# A nanobody against a helical face of a decarboxylase

The surface covered by the binder in this study was formed by helices and an adjoining loop of 2-oxo-4-hydroxy-4-carboxy-5-ureidoimidazoline decarboxylase from Gammaproteobacteria. The binder was a nanobody of 114 residues. All structures and binding changes came from computation rather than laboratory measurement.

Target sequence: MTLNELNALTPSQAYQYFEQACAAKNWVSQMVEARPYYSLARIETQAKLAWKACNNDDILEAFTAHPMIGDVDSLRAKFANTKAIASGEQSGTAQASEETLLALKKANEDYLKKHGFIFIICATGLSADTMLNALLARLPNSTDEEITIAAGEQLKITLLRLNKALTEEEKSE

Starting nanobody: QVQLQESGGGLVQAGGSLRLSCAASGSVSSDAYMGWYRQAPGKQREFVAISDIGSNVYAGSVKGRFTISRDNAKNTVYLQMNSLEPEDTAVYYCNVIQVSGAYWGQGTQVTVSA

Computed backbone of the complex, before any changes:
Amino acid sequence: MTLNELNALTPSQAYQYFEQACAAKNWVSQMVEARPYYSLARIETQAKLAWKACNNDDILEAFTAHPMIGDVDSLRAKFANTKAIASGEQSGTAQASEETLLALKKANEDYLKKHGFIFIICATGLSADTMLNALLARLPNSTDEEITIAAGEQLKITLLRLNKALTEEEKSE
Amino acid sequence: QVQLQESGGGLVQAGGSLRLSCAASGSVSSDAYMGWYRQAPGKQREFVAISDIGSNVYAGSVKGRFTISRDNAKNTVYLQMNSLEPEDTAVYYCNVIQVSGAYWGQGTQVTVSA
């Protein structure tokens, strides 16, 4: 979608557009109201300002839009070929071990039980082993610490999604 | 409440071995995680190894060198550290994670000299 197309959307259509990047209604409404946008840098600046204005309830609302991957087959699909590409390990099966995937599934479930929201990390290109280590490093943190860390990770995810939603011409520095 | 007491830290030459122990007292559930984290000066605390029911998980930097084991009858977790490197120098913390919270020991210093 181009910036001109985004600026021309109805408020309802623009709401749906921004909701794909972040599900917090307060954030989405602020992004819609701040139109028009004439650069990616402007959108990113407004996304950060709107996120800073969100309270903890808004932040937790954003987390609900992320799918919790609840089975090993879905985790296997998520991590297919990521390690092979990143590491150059090319020999047949670059997929995570079954043990790693089972541990990741359980650790995600235990994180959710402990904190009341799913584990959030901006993780483009991470292996399953790296993801598991990151989760286990954060698992002992307090829920207040995790809300703060996860909010930072959500913003990174939001900015990546906004960048991907624009055409290459709109992404020029 | 859970209270944790680490032991077994010390000074060792590179290539050497140490065995850490951590005894837990109080209400430790059978499905609790028991494990080890470490913190080098000026760095964030990092995951080392964790024992869960039926499985053990290791950080990539210690796989093949460190072995975690657990004695549930004694509520005790062990870390056998082999082939120690200077980069393993840190304060090692025992940890229990369960629904009631995360519990930490006071830490034991491990120093690996070149």
């Amino acid at each position: 979608m181009t910036l001109n197309e985004l600026n021309a959307l109805t408020p309802s259509q623009a709401y749906q557009y921004f909701e794909q990047a972040c599900a917090a209604k307060n954030w989405v409404s602020q992004m819609v109201e701040a139109r028009p946008y004439y650069s990616l840098a402007r959108i990113e600046t407004q996304a950060k300002l709107a996120w800073k204005a969100c309270n903890n309830d808004d932040i937790l609302e954003a987390f609900t839009a992320h799918p919790m991957i609840g089975d090993v087959d879905s985790l296997r699909a998520k991590f297919a070929n990521t390690k092979a590409i990143a590491s150059g390990e090319q020999s047949g099966t670059a997929q995570a071990s079954e043990e790693t995937l089972l541990a990741l599934k359980k650790a995600n479930e235990d994180y959710l039980k402990k904190h009341g929201f799913i584990f959030i990390i901006c993780a483009t290109g991470l292996s399953a082993d790296t993801m598991l280590n990151a989760l286990l490093a954060r698992l002992p943190n307090s829920t207040d610490e995790e809300i703060t860390i996860a909010a930072g990770e959500q913003l990174k995810i939001t900015l990546l999604r906004l960048n991907k939603a624009l055409t290459e011409e709109e992404k020029s520095e | 409440q859970v209270q944790l007491q680490e032991s077994g830290g010390g000074l060792v030459q590179a290539g050497g071995s140490l065995r850490l122990s951590c005894a837990a007292s109080g209400s430790v559930s059978s499905d609790a995680y028991m494990g080890w984290y470490r913190q080098a000066p000026g760095k964030q605390r990092e995951f080392v190894a964790i024992s869960d029911i039926g499985s053990n998980v290791y950080a990539g930097s210690v796989k093949g060198r460190f072995t975690i084991s657990r004695d549930n009858a004694k509520n005790t977790v062990y870390l056998q550290m082999n082939s120690l490197e200077p980069e393993d120098t840190a304060v090692y913390y025992c940890n229990v994670i369960q629904v009631s919270g995360a519990y930490w020991g006071q830490g034991t210093q491990v120093t690996v000299s070149a």

Residues were numbered sequentially along each chain, not by an antibody convention. Each design was compared with the parent sequence, meaning the best design up to that point. The starting nanobody had no reliably modelled position on the target.

## A102W

A102W, in the binder's CDR3 loop, was predicted to reduce affinity. Neither alanine nor the much larger tryptophan gave a dependable complex, so the loss could not be traced to any contact.

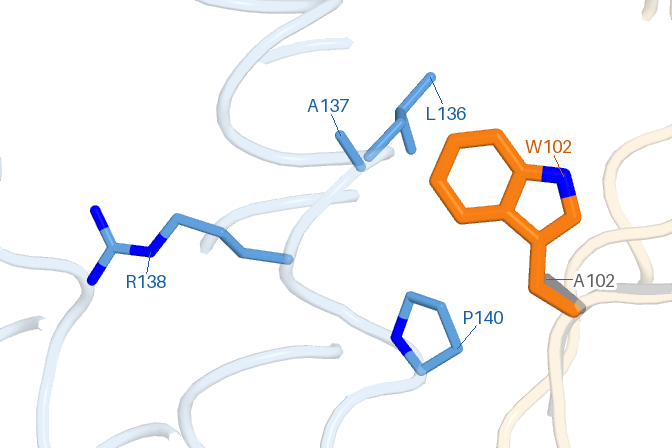
A102W near target Leu136, Ala137 and Pro140, with the old binder overlaid on the new pose; close-ups show the old side chain gray, the new one orange and target residues blue. These views use one predicted model apiece and draw its polar contacts as dashes; the text counts only contacts that most of the models share.

## A102R

With A102R, computed binding moved downward. The binder's placement remained uncertain with a long, positively charged side chain here, leaving no structural explanation.

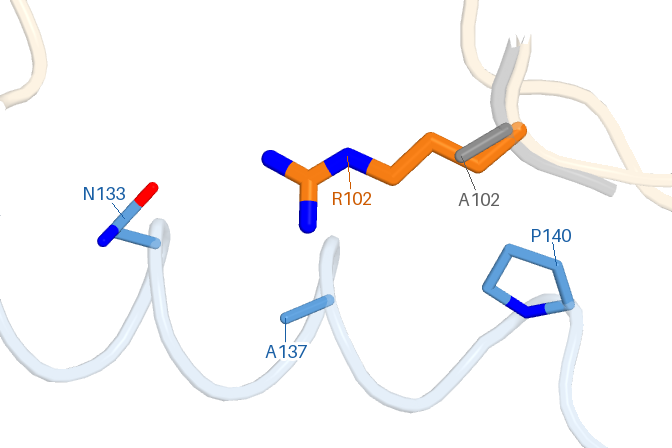
A102R near target Asn133, Ala137 and Pro140, with the old binder overlaid on the new pose.

## Y33L

Y33L, in CDR1, was predicted to make a looser binder than the parent sequence. Leucine removed an aromatic ring and a hydroxyl, but neither model was secure enough to show what they contributed.

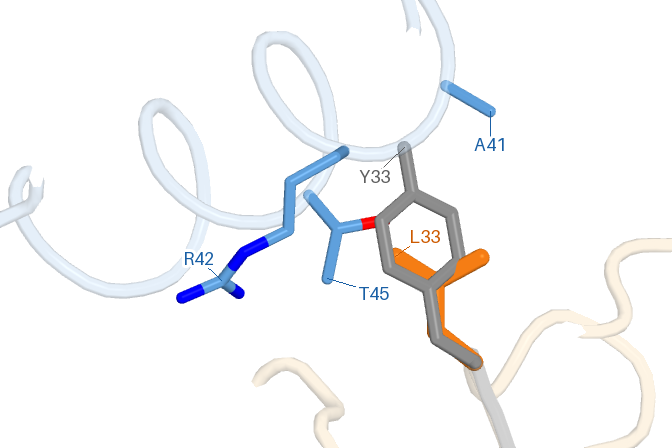
Y33L near target Ala41, Arg42 and Thr45, with the old binder overlaid on the new pose.

## A102Y

The modelled outcome of A102Y for engagement of the target was a loss. Like tryptophan, tyrosine added aromatic bulk to CDR3 without settling the binder in place.

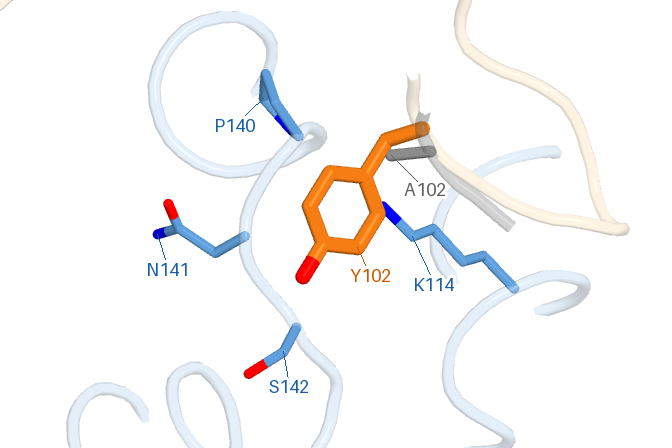
A102Y near target Lys114, Pro140 and Asn141.

## Y33F

The predicted affinity of Y33F sank below that of the parent sequence. Only the hydroxyl was removed, but with the complex still undefined, no lost hydrogen bond could be identified.

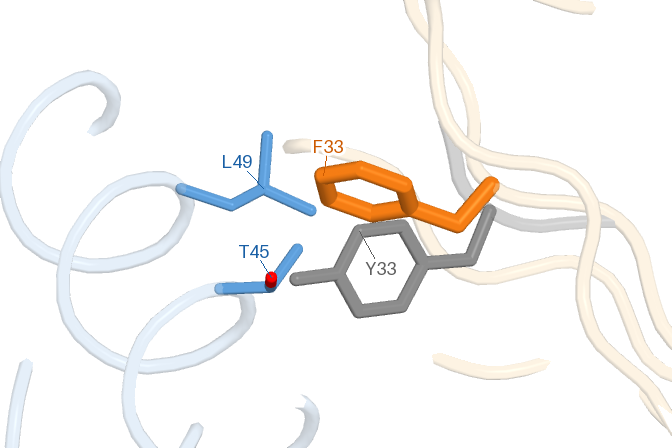
Y33F near target Thr45 and Leu49, with the old binder overlaid on the new pose.

## I97M

I97M was computed to be an affinity-reducing mutation. It exchanged a branched CDR3 side chain for a more flexible one, and again there were no trustworthy contacts to interpret.

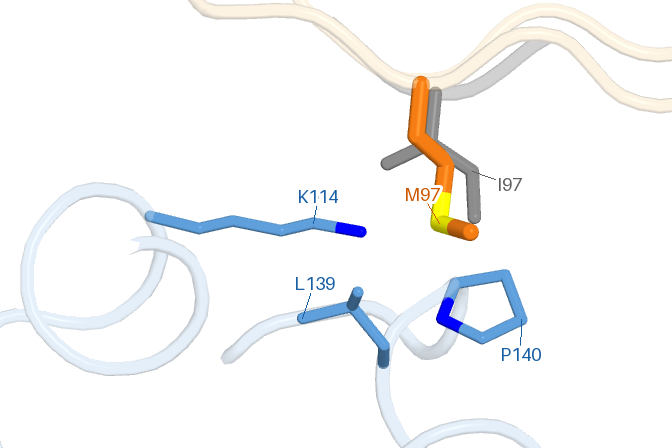
I97M near target Lys114, Leu139 and Pro140.

## D52F

With D52F, in CDR2, predicted binding moved sharply upward. A well-defined complex appeared, with the new ring against target Leu102, Ala103 and Lys106. Leucine, alanine and the hydrocarbon stem of lysine offer a nonpolar surface, which probably suited phenylalanine far better than a charged aspartate that is costly to bury. D52F was carried forward into the parent sequence.

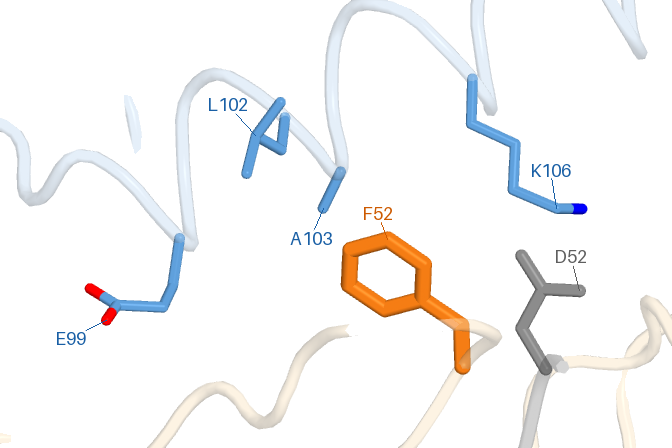
D52F with target Glu99, Leu102, Ala103 and Lys106.

## Y33K

Y33K was predicted to make a far looser binder. In the parent sequence, binder Tyr33 hydrogen-bonded to target Lys106, Asp110 and the backbone of Ala107, and rested against Lys106, Ala107 and Leu136. With lysine, the complex was no longer reliably modelled. Although lysine might in principle pair with Asp110, it apparently could not replace a rigid ring bearing a hydroxyl.

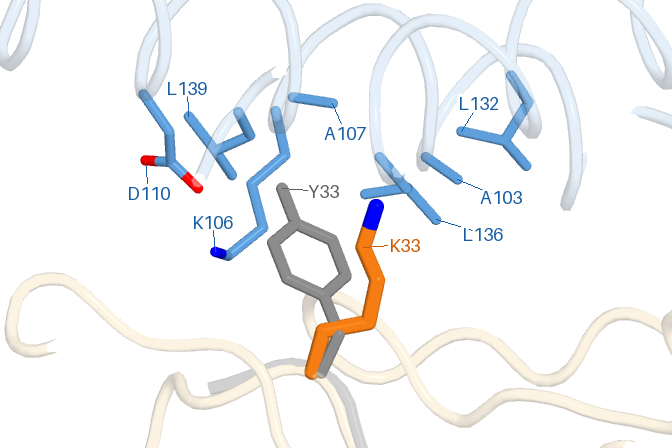
Y33K overlaid on the parent's pose, with target Lys106, Ala107, Asp110 and Leu136.

## Y33T

The computed outcome of Y33T was a large loss, and the binder's position again became uncertain. Threonine kept a hydroxyl but held it close to the backbone, probably too far from the target's Lys106 and Asp110 to reproduce the tyrosine's hydrogen bonds.

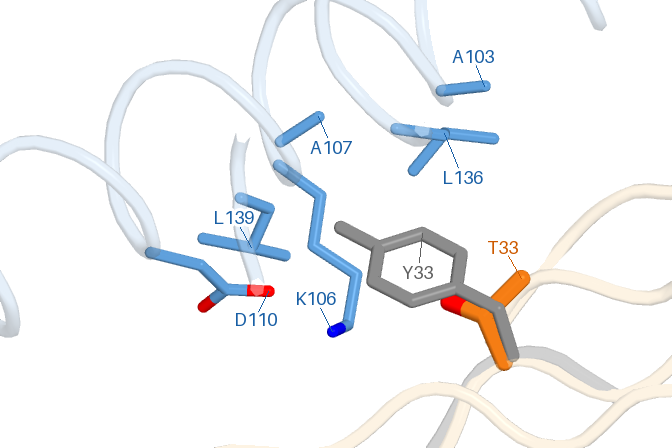
Y33T overlaid on the parent's pose, with target Lys106, Ala107 and Asp110.

## Y33L with Phe52 present

The predicted affinity of Y33L fell below that of the parent sequence in this background too. Leucine lost the tyrosine's hydrogen bonds and only grazed target Lys106, Asp110 and Leu139.

The binder shifted. Its Tyr37 gained a hydrogen bond to the target's Leu136 backbone and contact with Pro140, and its Phe47 met Leu136. Meanwhile, the backbone of binder Asp31 lost a hydrogen bond to target Lys106, and binder Val57 left target Glu99. The new contacts apparently did not repay the losses.

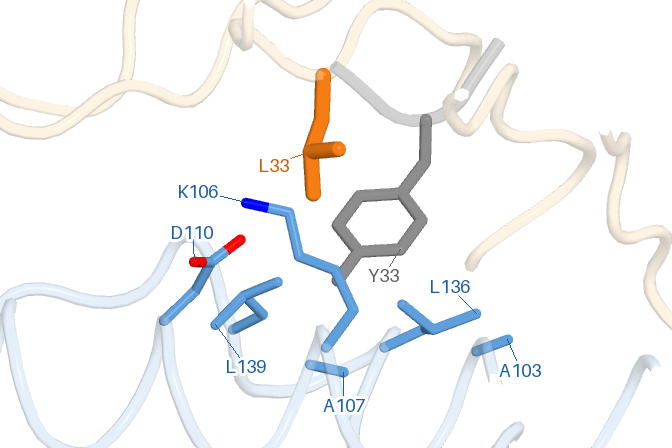
Y33L with target Lys106, Asp110, Leu136 and Leu139.

## A102R with Phe52 present

A102R was again predicted to reduce affinity. Binder Ala102 had rested on target Pro140, and arginine kept that contact while also reaching Ala137. The added contact did not explain the loss, though placing a flexible, charged group beside nonpolar residues may have carried a cost.

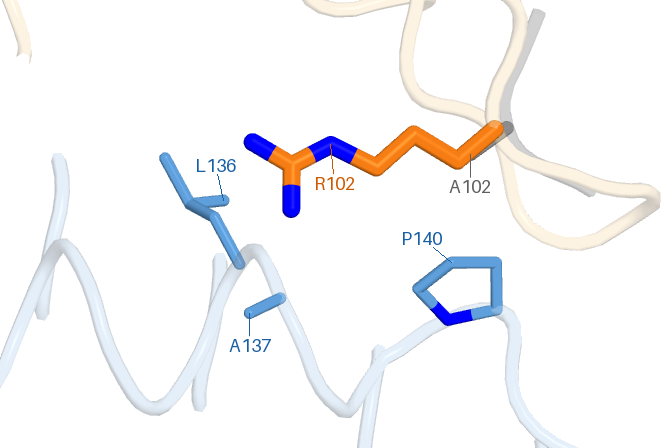
A102R with target Leu136, Ala137 and Pro140.

## Y33I

With Y33I, computed binding dropped steeply, and no dependable complex remained. Isoleucine offered nonpolar surface, but had neither the tyrosine's reach nor a means of hydrogen bonding to target Lys106 and Asp110.

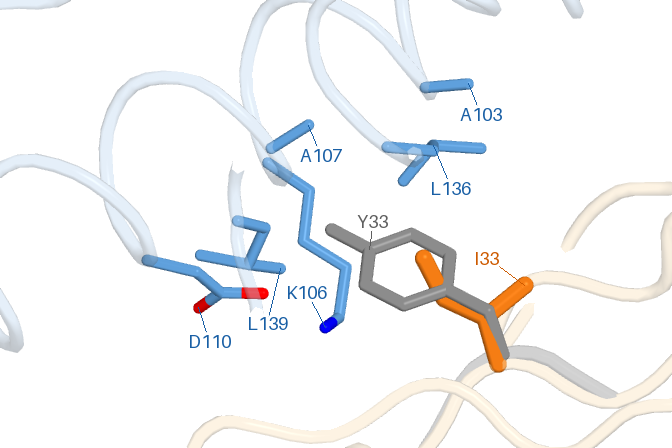
Y33I overlaid on the parent's pose, with target Lys106, Asp110 and Leu136.

## A102V

A102V was predicted to make a tighter binder than the parent sequence. Valine kept the alanine's contact with target Pro140 and added one with Lys114. A compact, nonpolar side chain plausibly fitted beside the proline ring.

The binder also moved, so the gain may not have been purely local. Binder Tyr33 came to lie against target Asp110 and Leu139, giving up its packing on Lys106 and its hydrogen bond to the Ala107 backbone. Binder Tyr37 gained a hydrogen bond to the target's Leu136 backbone, while the Asp31 backbone lost its bond to target Lys106. A102V joined D52F in the parent sequence.

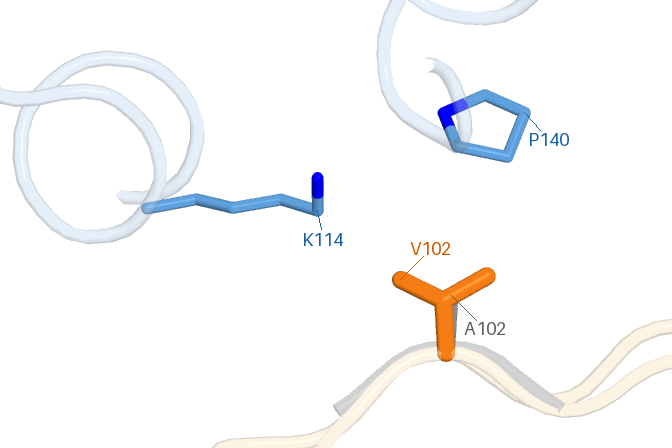
A102V with target Lys114 and Pro140, with the old binder overlaid on the new pose.

## N56D

The modelled outcome of N56D, in CDR2, was essentially no change. Neither asparagine nor aspartate made lasting contact with the target, so the added charge probably had little to act on. The mutation was not kept.

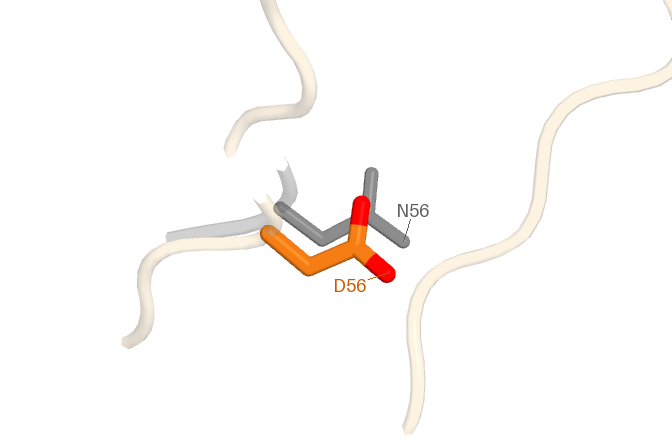
N56D, with no target residue close enough to be drawn.

## Y33M

The predicted affinity of Y33M sank far below that of the parent sequence. Binder Tyr33 had hydrogen-bonded to target Asp110 and packed against Asp110, Leu136 and Leu139. Methionine touched Lys106 and Leu139 but lost Asp110 and Leu136. Length and nonpolar character alone thus seemed insufficient here.

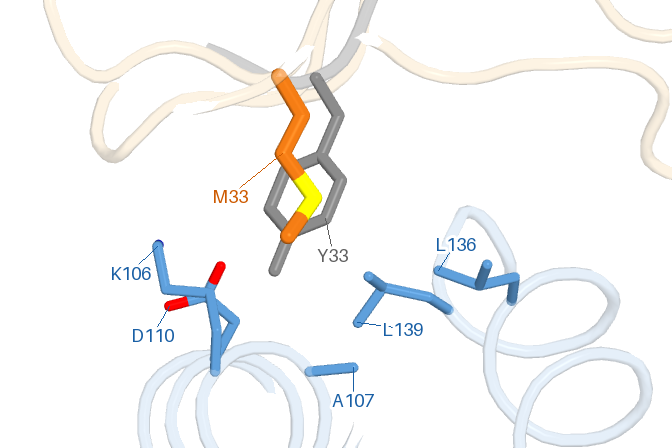
Y33M with target Lys106, Asp110, Leu136 and Leu139.

## S55L

S55L, in CDR2, was computed to enhance affinity. Serine had only brushed target Glu99, whereas leucine lay against both Glu99 and Ala103. It probably extended the nonpolar patch around binder Phe52, since even glutamate offers hydrocarbon surface along its stem. S55L was added to the parent sequence.

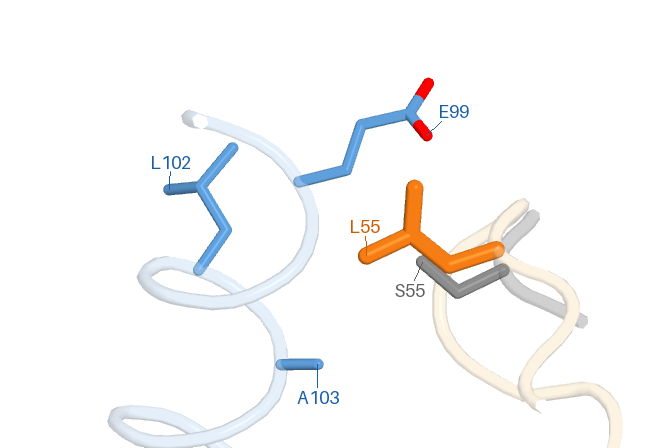
S55L with target Glu99, Leu102 and Ala103.

## F52A

With F52A, predicted binding moved sharply downward. Binder Phe52 had by then been packed against target Ala103, Lys106 and Leu136, whereas alanine scarcely reached Lys106. Binder Tyr33 also lost contact with Leu136. This suggested that D52F had done more than remove a charge: the ring itself filled space and may have supported the neighbouring tyrosine.

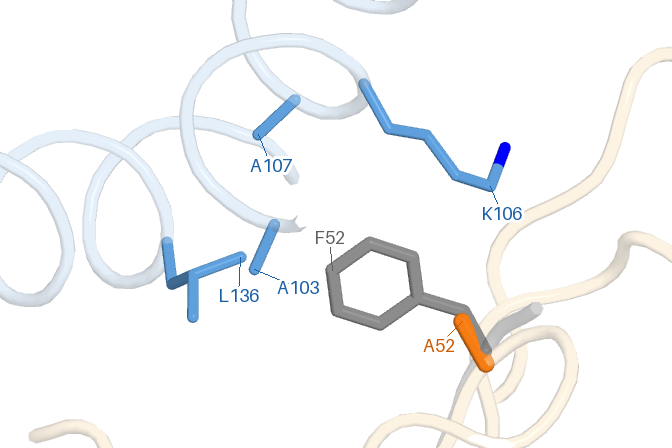
F52A with target Ala103, Lys106 and Leu136.

## L55V

L55V was predicted to make the binder neither appreciably tighter nor looser. Valine only skimmed target Glu99 and Ala103, where leucine had packed against them. The lighter contact did not account for the level result; nonpolar character may have mattered more here than exact reach. Leucine was retained.

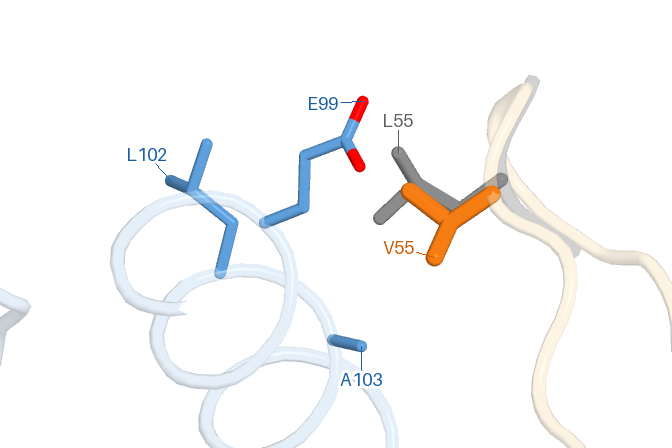
L55V with target Glu99, Leu102 and Ala103.

## The resulting complex

The best design overall was D52F+S55L+A102V. It was predicted to bind far better than the starting nanobody, through a confidently modelled interface.

Final nanobody: QVQLQESGGGLVQAGGSLRLSCAASGSVSSDAYMGWYRQAPGKQREFVAISFIGLNVYAGSVKGRFTISRDNAKNTVYLQMNSLEPEDTAVYYCNVIQVSGVYWGQGTQVTVSA

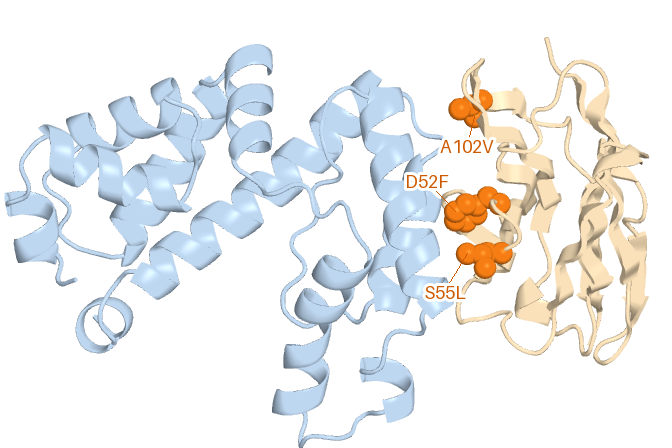
The whole final complex, with the target pale blue, the binder pale orange and the side chains that differ from the start as orange spheres.

## What this target wants from a binder

The predictions favored broad nonpolar contact built around the aromatic residues at binder positions 52 and 33. Position 52 called for a large ring over target Ala103, Lys106 and Leu136. Position 33 called for tyrosine, which combined packing on target Leu136 and Leu139 with a hydrogen bond to Asp110.

At the edges, the predictions favored leucine or valine at binder position 55, beside target Glu99 and Ala103, and valine at binder position 102. In the final model, Val102 rested on target Pro140 but no longer on Lys114.

Unchanged residues completed the modelled interface, though most were never varied. Binder Phe47, Ile50 and Val57 gathered around target Leu136, and binder Ile53 met target Lys106. Binder Tyr37, Ile97 and Trp104 packed against target Pro140, with Tyr37 also hydrogen-bonding to the Leu136 backbone.

The predictions argued against aspartate or alanine at binder position 52, arginine at 102, and every replacement tried for Tyr33. Tryptophan or tyrosine at 102, methionine at 97 and phenylalanine at 33 were also disfavored, but were tried only before a defined complex existed, so those warnings were less certain.